Scientist: The target is a putative bacterial pre-16S rRNA nuclease, and the binder is a 77-residue minibinder.

Target sequence: MGRVIPGGNRVGRLLALDLGTKRVGLAVTDPLKMIASPLSTLTVTSEERLLKQVLDLVGKMDIELVIIGYPLHQDGRVSPGCQHSRNFALALNRKGIQTVLWDERYSSLDAADLLREAGLTRKKATGKLDRIAASFILRDYLESQPS

Starting binder: DDEEAFDAFLDFLEEEFAAPAKEFEENVKKGVSKKDLRKAVKKFEARNEALVYMFYKAKKEGRTDEFKKFLEKLKNQ

In silico complex, binder last:
Amino acid sequence: MGRVIPGGNRVGRLLALDLGTKRVGLAVTDPLKMIASPLSTLTVTSEERLLKQVLDLVGKMDIELVIIGYPLHQDGRVSPGCQHSRNFALALNRKGIQTVLWDERYSSLDAADLLREAGLTRKKATGKLDRIAASFILRDYLESQPS
Amino acid sequence: DDEEAFDAFLDFLEEEFAAPAKEFEENVKKGVSKKDLRKAVKKFEARNEALVYMFYKAKKEGRTDEFKKFLEKLKNQ
Repeated sequence: MGRVIPGGNRVGRLLALDLGTKRVGLAVTDPLKMIASPLSTLTVTSEERLLKQVLDLVGKMDIELVIIGYPLHQDGRVSPGCQHSRNFALALNRKGIQTVLWDERYSSLDAADLLREAGLTRKKATGKLDRIAASFILRDYLESQPS
Repeated sequence: DDEEAFDAFLDFLEEEFAAPAKEFEENVKKGVSKKDLRKAVKKFEARNEALVYMFYKAKKEGRTDEFKKFLEKLKNQ
């Protein structure tokens, strides 16, 4: 199930971020943390603006934990995307938001990766792909958690 | 043509992620146990996951038009 946020109050939802350089796919759970679904896709204009947008969502939707994709190389070495994810997680932590860096290599099915690979040949970018991929990442996180 | 099939698949997935929310709410009102709710969600998620693999395979084999027709049949059942 979800984690109890420090301070003794249970708060409902989980939020997942699929951080990209141009777009961020968002997915959210229901308050019982059982169903992951696409939420929206944000266009990246600046890290400061993105942080403000995510903080607003955290408050508005009672998010207790933010899951951030951690795109390690197949051999376990960090990538530039990993540093970006780590820096954004730290920025959220400084605002009191609890985060998890989620290793995308251990997703049980690779559905998000298959969708991304299928989208590599597209002429036009689509925000739908980004938020659907975030939903699969969030679903995989939920399945990896005990009880 | 592949792009059209992919867009149709993404639309399908987004709609399918929304469908269990309604059924989920109904089952909560009926008093279905949390355990049984989880089982239903897992079956739904496994289906969507299988569809992603099917689309990926269809794309690699040049058969995305056939997959698009398959999706249309699923929507109409």

Where does the binder sit?

Colleague: Its first two helices cover a helical face of the target, including L114, A118, I132 and F136, and a neighboring stretch around M34 and I35. Target R122, K128, R131 and R139 supply positive charge. All structures and outcomes here are computed predictions, not measurements.

Scientist: Each swap changes the binder and is compared with the best design so far. True or false: E49T makes it a weaker binder.

Colleague: False; predicted binding barely shifts. In helix 2, E49 touches target L109 and forms a salt bridge with R139. Threonine hydrogen-bonds to R139 instead, which may compensate. The starting design stays.

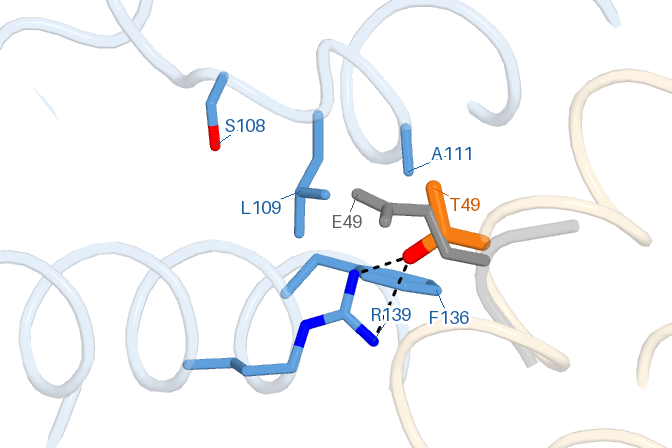
E49T near target L109 and R139, with the old side chain gray, the new one orange and target residues blue. Only one of the repeated predictions is pictured each time, with dashes for its possible hydrogen bonds; the text counts only contacts that most of the models share.

Scientist: Would you expect F6R to loosen the binder's hold?

Colleague: Yes, the predicted hold loosens greatly, so F6 stays. Its ring, in helix 1, rests against target A118, G119 and R122. With arginine, no reliable binding arrangement emerges. A positive charge probably suits neither that nonpolar patch nor the neighboring R122.

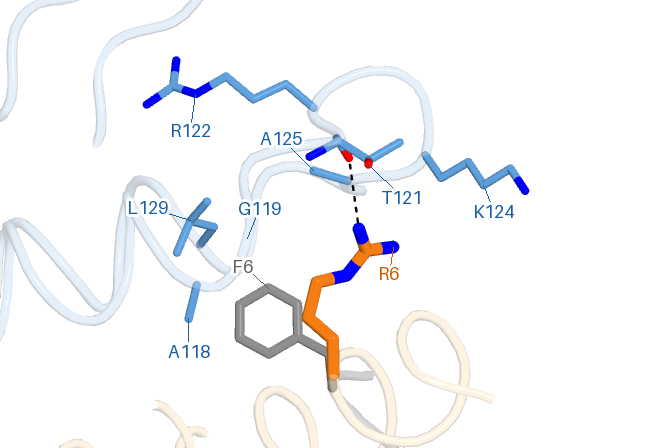
F6R beside target A118, G119 and R122.

Scientist: True or false: Y53F would boost affinity.

Colleague: False; predicted affinity stays about level, and Y53 remains. This helix 2 tyrosine touches target L109 and L114 and hydrogen-bonds to the L109 backbone. Phenylalanine keeps only the L114 contact, suggesting the hydroxyl is dispensable.

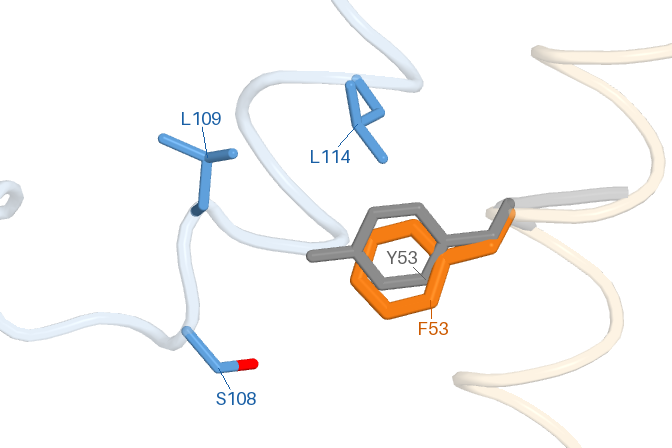
Y53F beside target L109 and L114.

Scientist: How would E45Q change the interaction?

Colleague: It likely wouldn't, by the predictions, and E45 stays. In helix 2, it lies against target R139, near the like charge of E143. Glutamine removes that possible repulsion and still touches R139, with no net benefit.

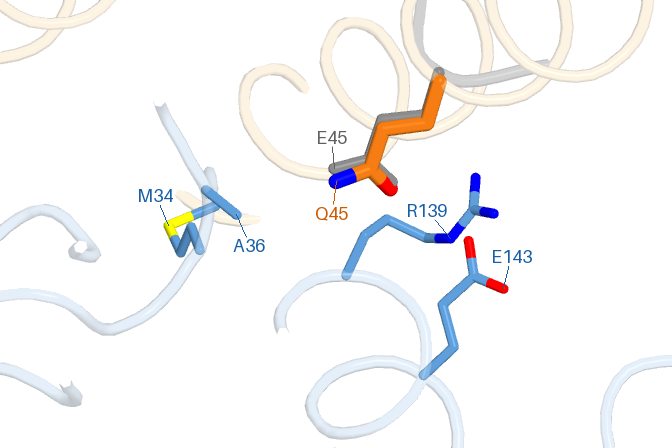
E45Q near target R139 and E143.

Scientist: True or false: A21L weakens binding.

Colleague: False, it becomes a stronger binder in the predictions. Alanine in helix 1 makes no consistent target contact, while leucine reaches target I35 and S37, plausibly filling a gap with nonpolar surface. A21L joins the best design so far.

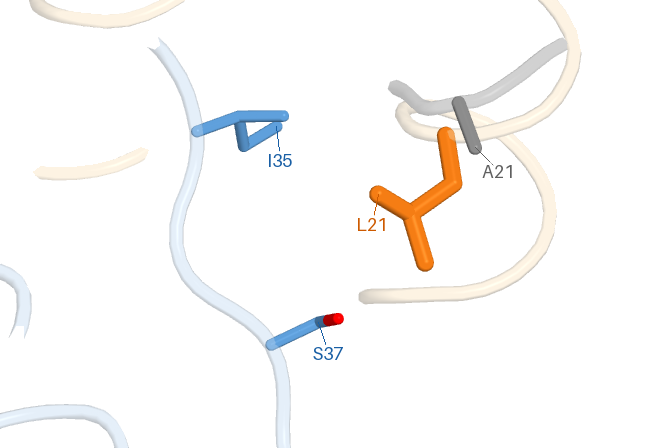
A21L beside target I35 and S37.

Scientist: Would you expect L10P to loosen the hold?

Colleague: Yes, the modelled hold loosens, so L10 stays. It nestles against target K128, L129 and I132. Proline misses I132, and binder E3 loses its links to target R122 and K123. Proline lacks a backbone NH and may also distort helix 1.

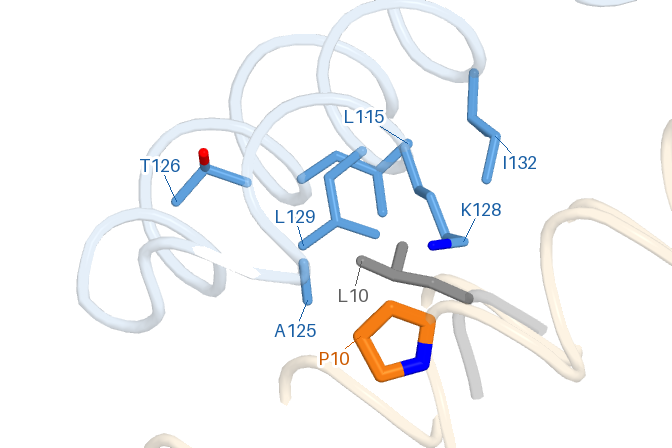
L10P among target K128, L129 and I132.

Scientist: True or false: K34P would raise affinity.

Colleague: False; computed affinity hardly moves, and K34 stays. Both side chains only graze target M34. This position is near the start of helix 2, where proline is generally easier to accommodate.

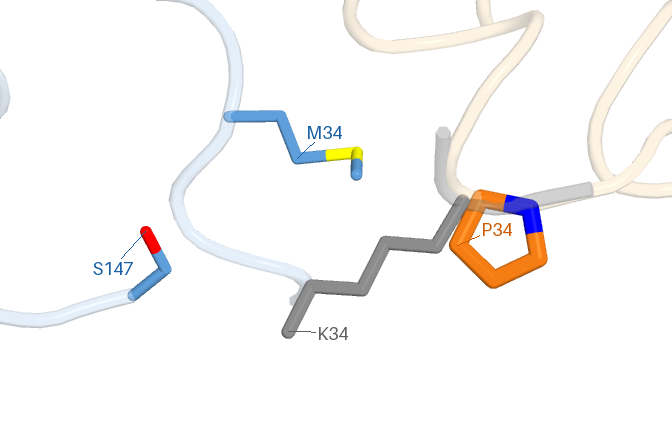
K34P near target M34.

Scientist: What would E45A do to the interaction?

Colleague: It is predicted to weaken it sharply, so it is dropped. Alanine still touches target R139 and adds a backbone hydrogen bond to it, though binder F17, V28 and F44 lose contacts around target L32 to S37. Since glutamine is tolerated, a longer polar side chain may matter more than charge, but the local contacts don't explain the drop.

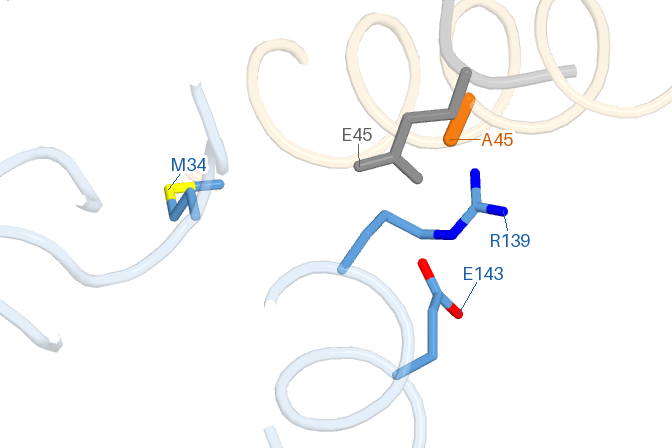
E45A near target R139 and E143.

Scientist: True or false: L10R+L13V+V28I makes a weaker binder.

Colleague: True, much weaker in the predictions, and none is kept. In helix 1, V13 still touches target I132, and I28 adds target D30 to its L32 contact. R10, like proline earlier, loses I132, and it puts positive charge beside target K128. That is a plausible cause, but the swaps aren't separated.

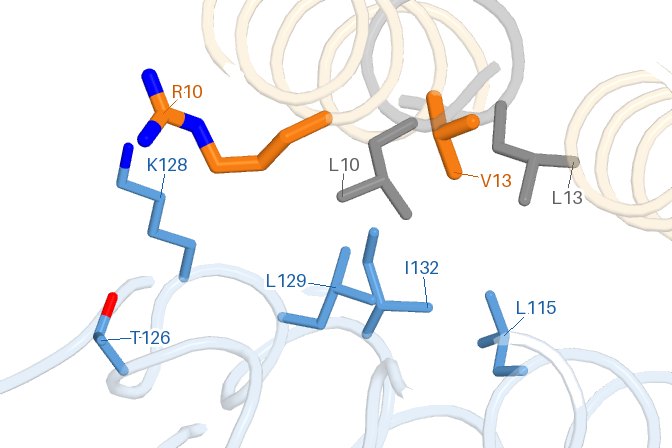
L10R+L13V near target K128, L129 and I132.

Scientist: Would you expect F55L to loosen the hold?

Colleague: Yes, the predicted hold is far looser, so F55 stays. Its ring reaches from helix 2 to target A118, whereas leucine makes no lasting contact. Binder Y56 also loses its hydrogen bond and packing with target E117, so the ring may support its neighbor.

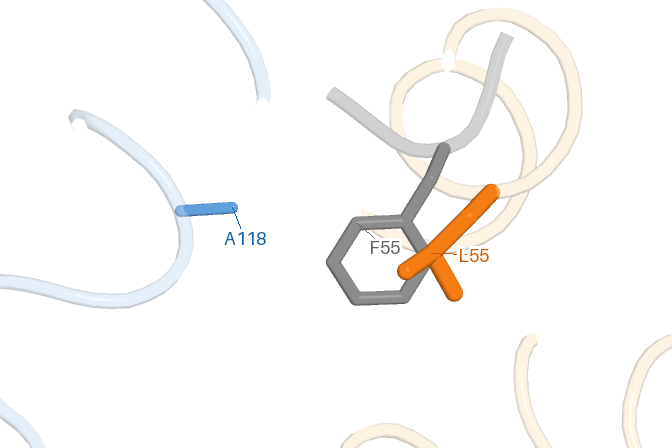
F55L near target A118.

Scientist: True or false: D7N would boost affinity.

Colleague: False; expected affinity stays about level, and D7 remains. Asparagine gives up the salt bridge from helix 1 to target R122 and makes no regular contact. Water may compete for that pairing, limiting its worth.

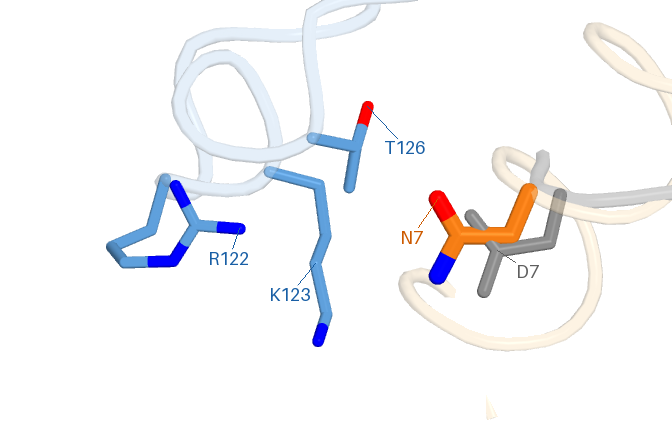
D7N near target R122.

Scientist: How would E3Y change the interaction?

Colleague: Probably very little, as modelled, so E3 stays. Near the start of helix 1, it forms a salt bridge with target R122 and hydrogen-bonds to the K123 backbone. Tyrosine lies against T121 and R122 and bonds to the T121 backbone, apparently an even trade.

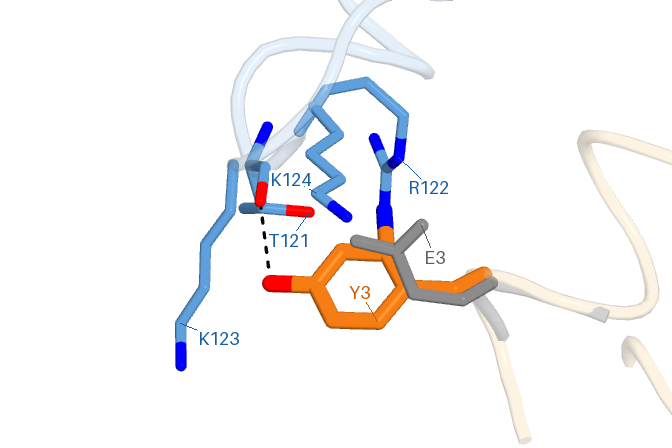
E3Y beside target T121, R122 and K123.

Scientist: True or false: N48T weakens binding.

Colleague: False, predicted binding strengthens. Asparagine in helix 2 touches target F136. Threonine keeps that contact and adds a hydrogen bond to R139, as does the backbone of binder E45. Its methyl and hydroxyl seem to suit this mixed surface. The best design so far now carries A21L+N48T.

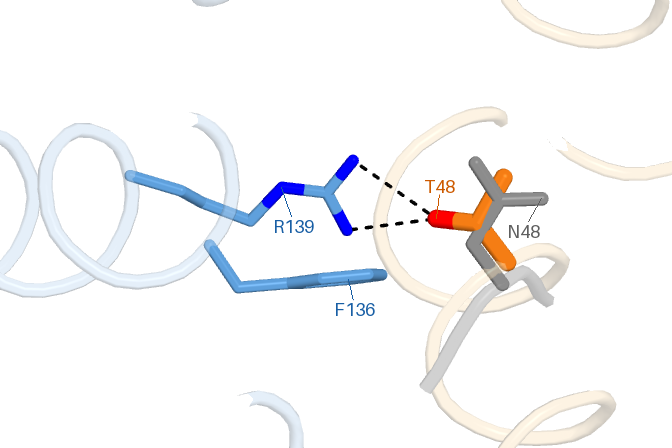
N48T beside target F136 and R139.

Scientist: Would you expect E3D+F24H+E49T to loosen the hold?

Colleague: No, the computed hold tightens, and all three carry forward. D3 still touches target R122, trading a hydrogen bond with K123 for one with R122. In helix 1, H24 keeps phenylalanine's contacts with target D30, M34 and I35 and adds a hydrogen bond to D30. T49 again swaps the R139 salt bridge for a hydrogen bond, also removing a like charge near target D140. E49T alone made little difference earlier, and no single swap can take the credit.

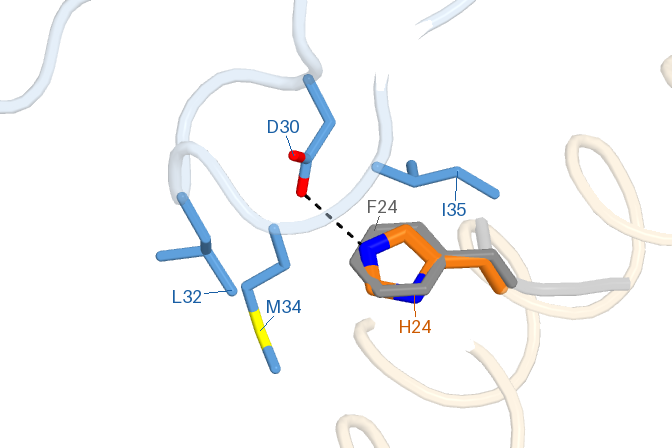
F24H among target D30, M34 and I35.

Scientist: True or false: D11Q+E14Q+H24R would raise affinity.

Colleague: False; predicted affinity falls steeply, with no dependable binding arrangement, and the set is dropped. The glutamines remove the charges that pair helix 1 with target K128 and R131, while arginine replaces the ring fitted against D30, M34 and I35. Any of these could contribute.

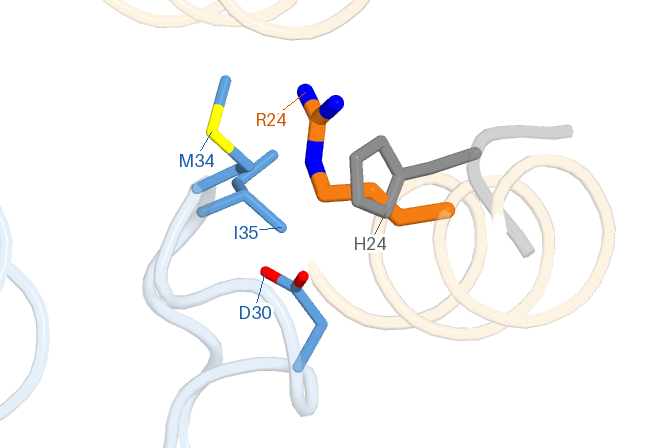
H24R near target D30, M34 and I35.

Scientist: How would K34E change the interaction?

Colleague: It likely wouldn't, going by the predictions, so K34 stays. Lysine now rests on target M34, and glutamate just brushes it. With proline also tolerated, this position seems peripheral.

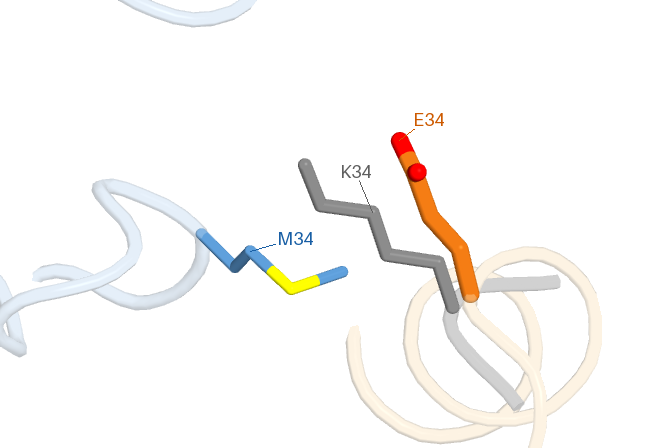
K34E near target M34.

Scientist: True or false: V41M+E45Q+Y53A makes a weaker binder.

Colleague: True, it is predicted to be weaker, and isn't kept. In helix 2, M41 retains the contact with target I35, and Q45 those with R139. A53 loses the L109 hydrogen bond and scarcely reaches target L114, which binder V52 also lets go. Since E45Q and Y53F were each tolerated, losing the ring is a reasonable suspect, though V41M can't be excluded.

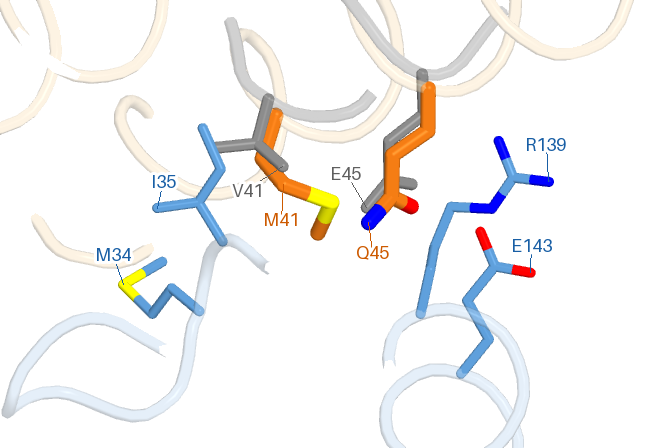
V41M+E45Q near target I35, R139 and E143.

Scientist: Which design is best overall?

Colleague: The one carrying E3D+A21L+F24H+N48T+E49T. Its predicted binding is far better than the start's, with a confidently modelled interface.

Final binder: DDDEAFDAFLDFLEEEFAAPLKEHEENVKKGVSKKDLRKAVKKFEARTTALVYMFYKAKKEGRTDEFKKFLEKLKNQ

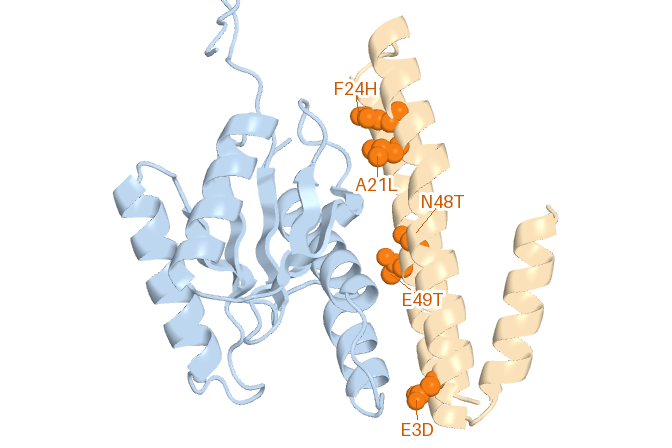
The final complex, with the target pale blue, the binder pale orange and side chains that differ from the start as orange spheres.

Scientist: So what does this target want from a binder?

Colleague: The predictions favor nonpolar side chains along its face: phenylalanine at binder position 6 by target A118 and G119, leucine at 10 by I132, and leucine at 21 by I35. They favor phenylalanine at binder 55, although its A118 contact is absent from the final design, and probably a ring at 53 over target L114.

Around target R139, they favor threonine at binder 48 and glutamate or glutamine at 45, while 49 accepts glutamate or threonine. Histidine at binder 24, facing target D30, and acids at 11 and 14, facing K128 and R131, look useful, though that evidence comes only from combined swaps. Binder positions 3, 7 and 34 appear forgiving. The predictions argue against arginine at 6, proline and perhaps arginine at 10, alanine at 45 and leucine at 55.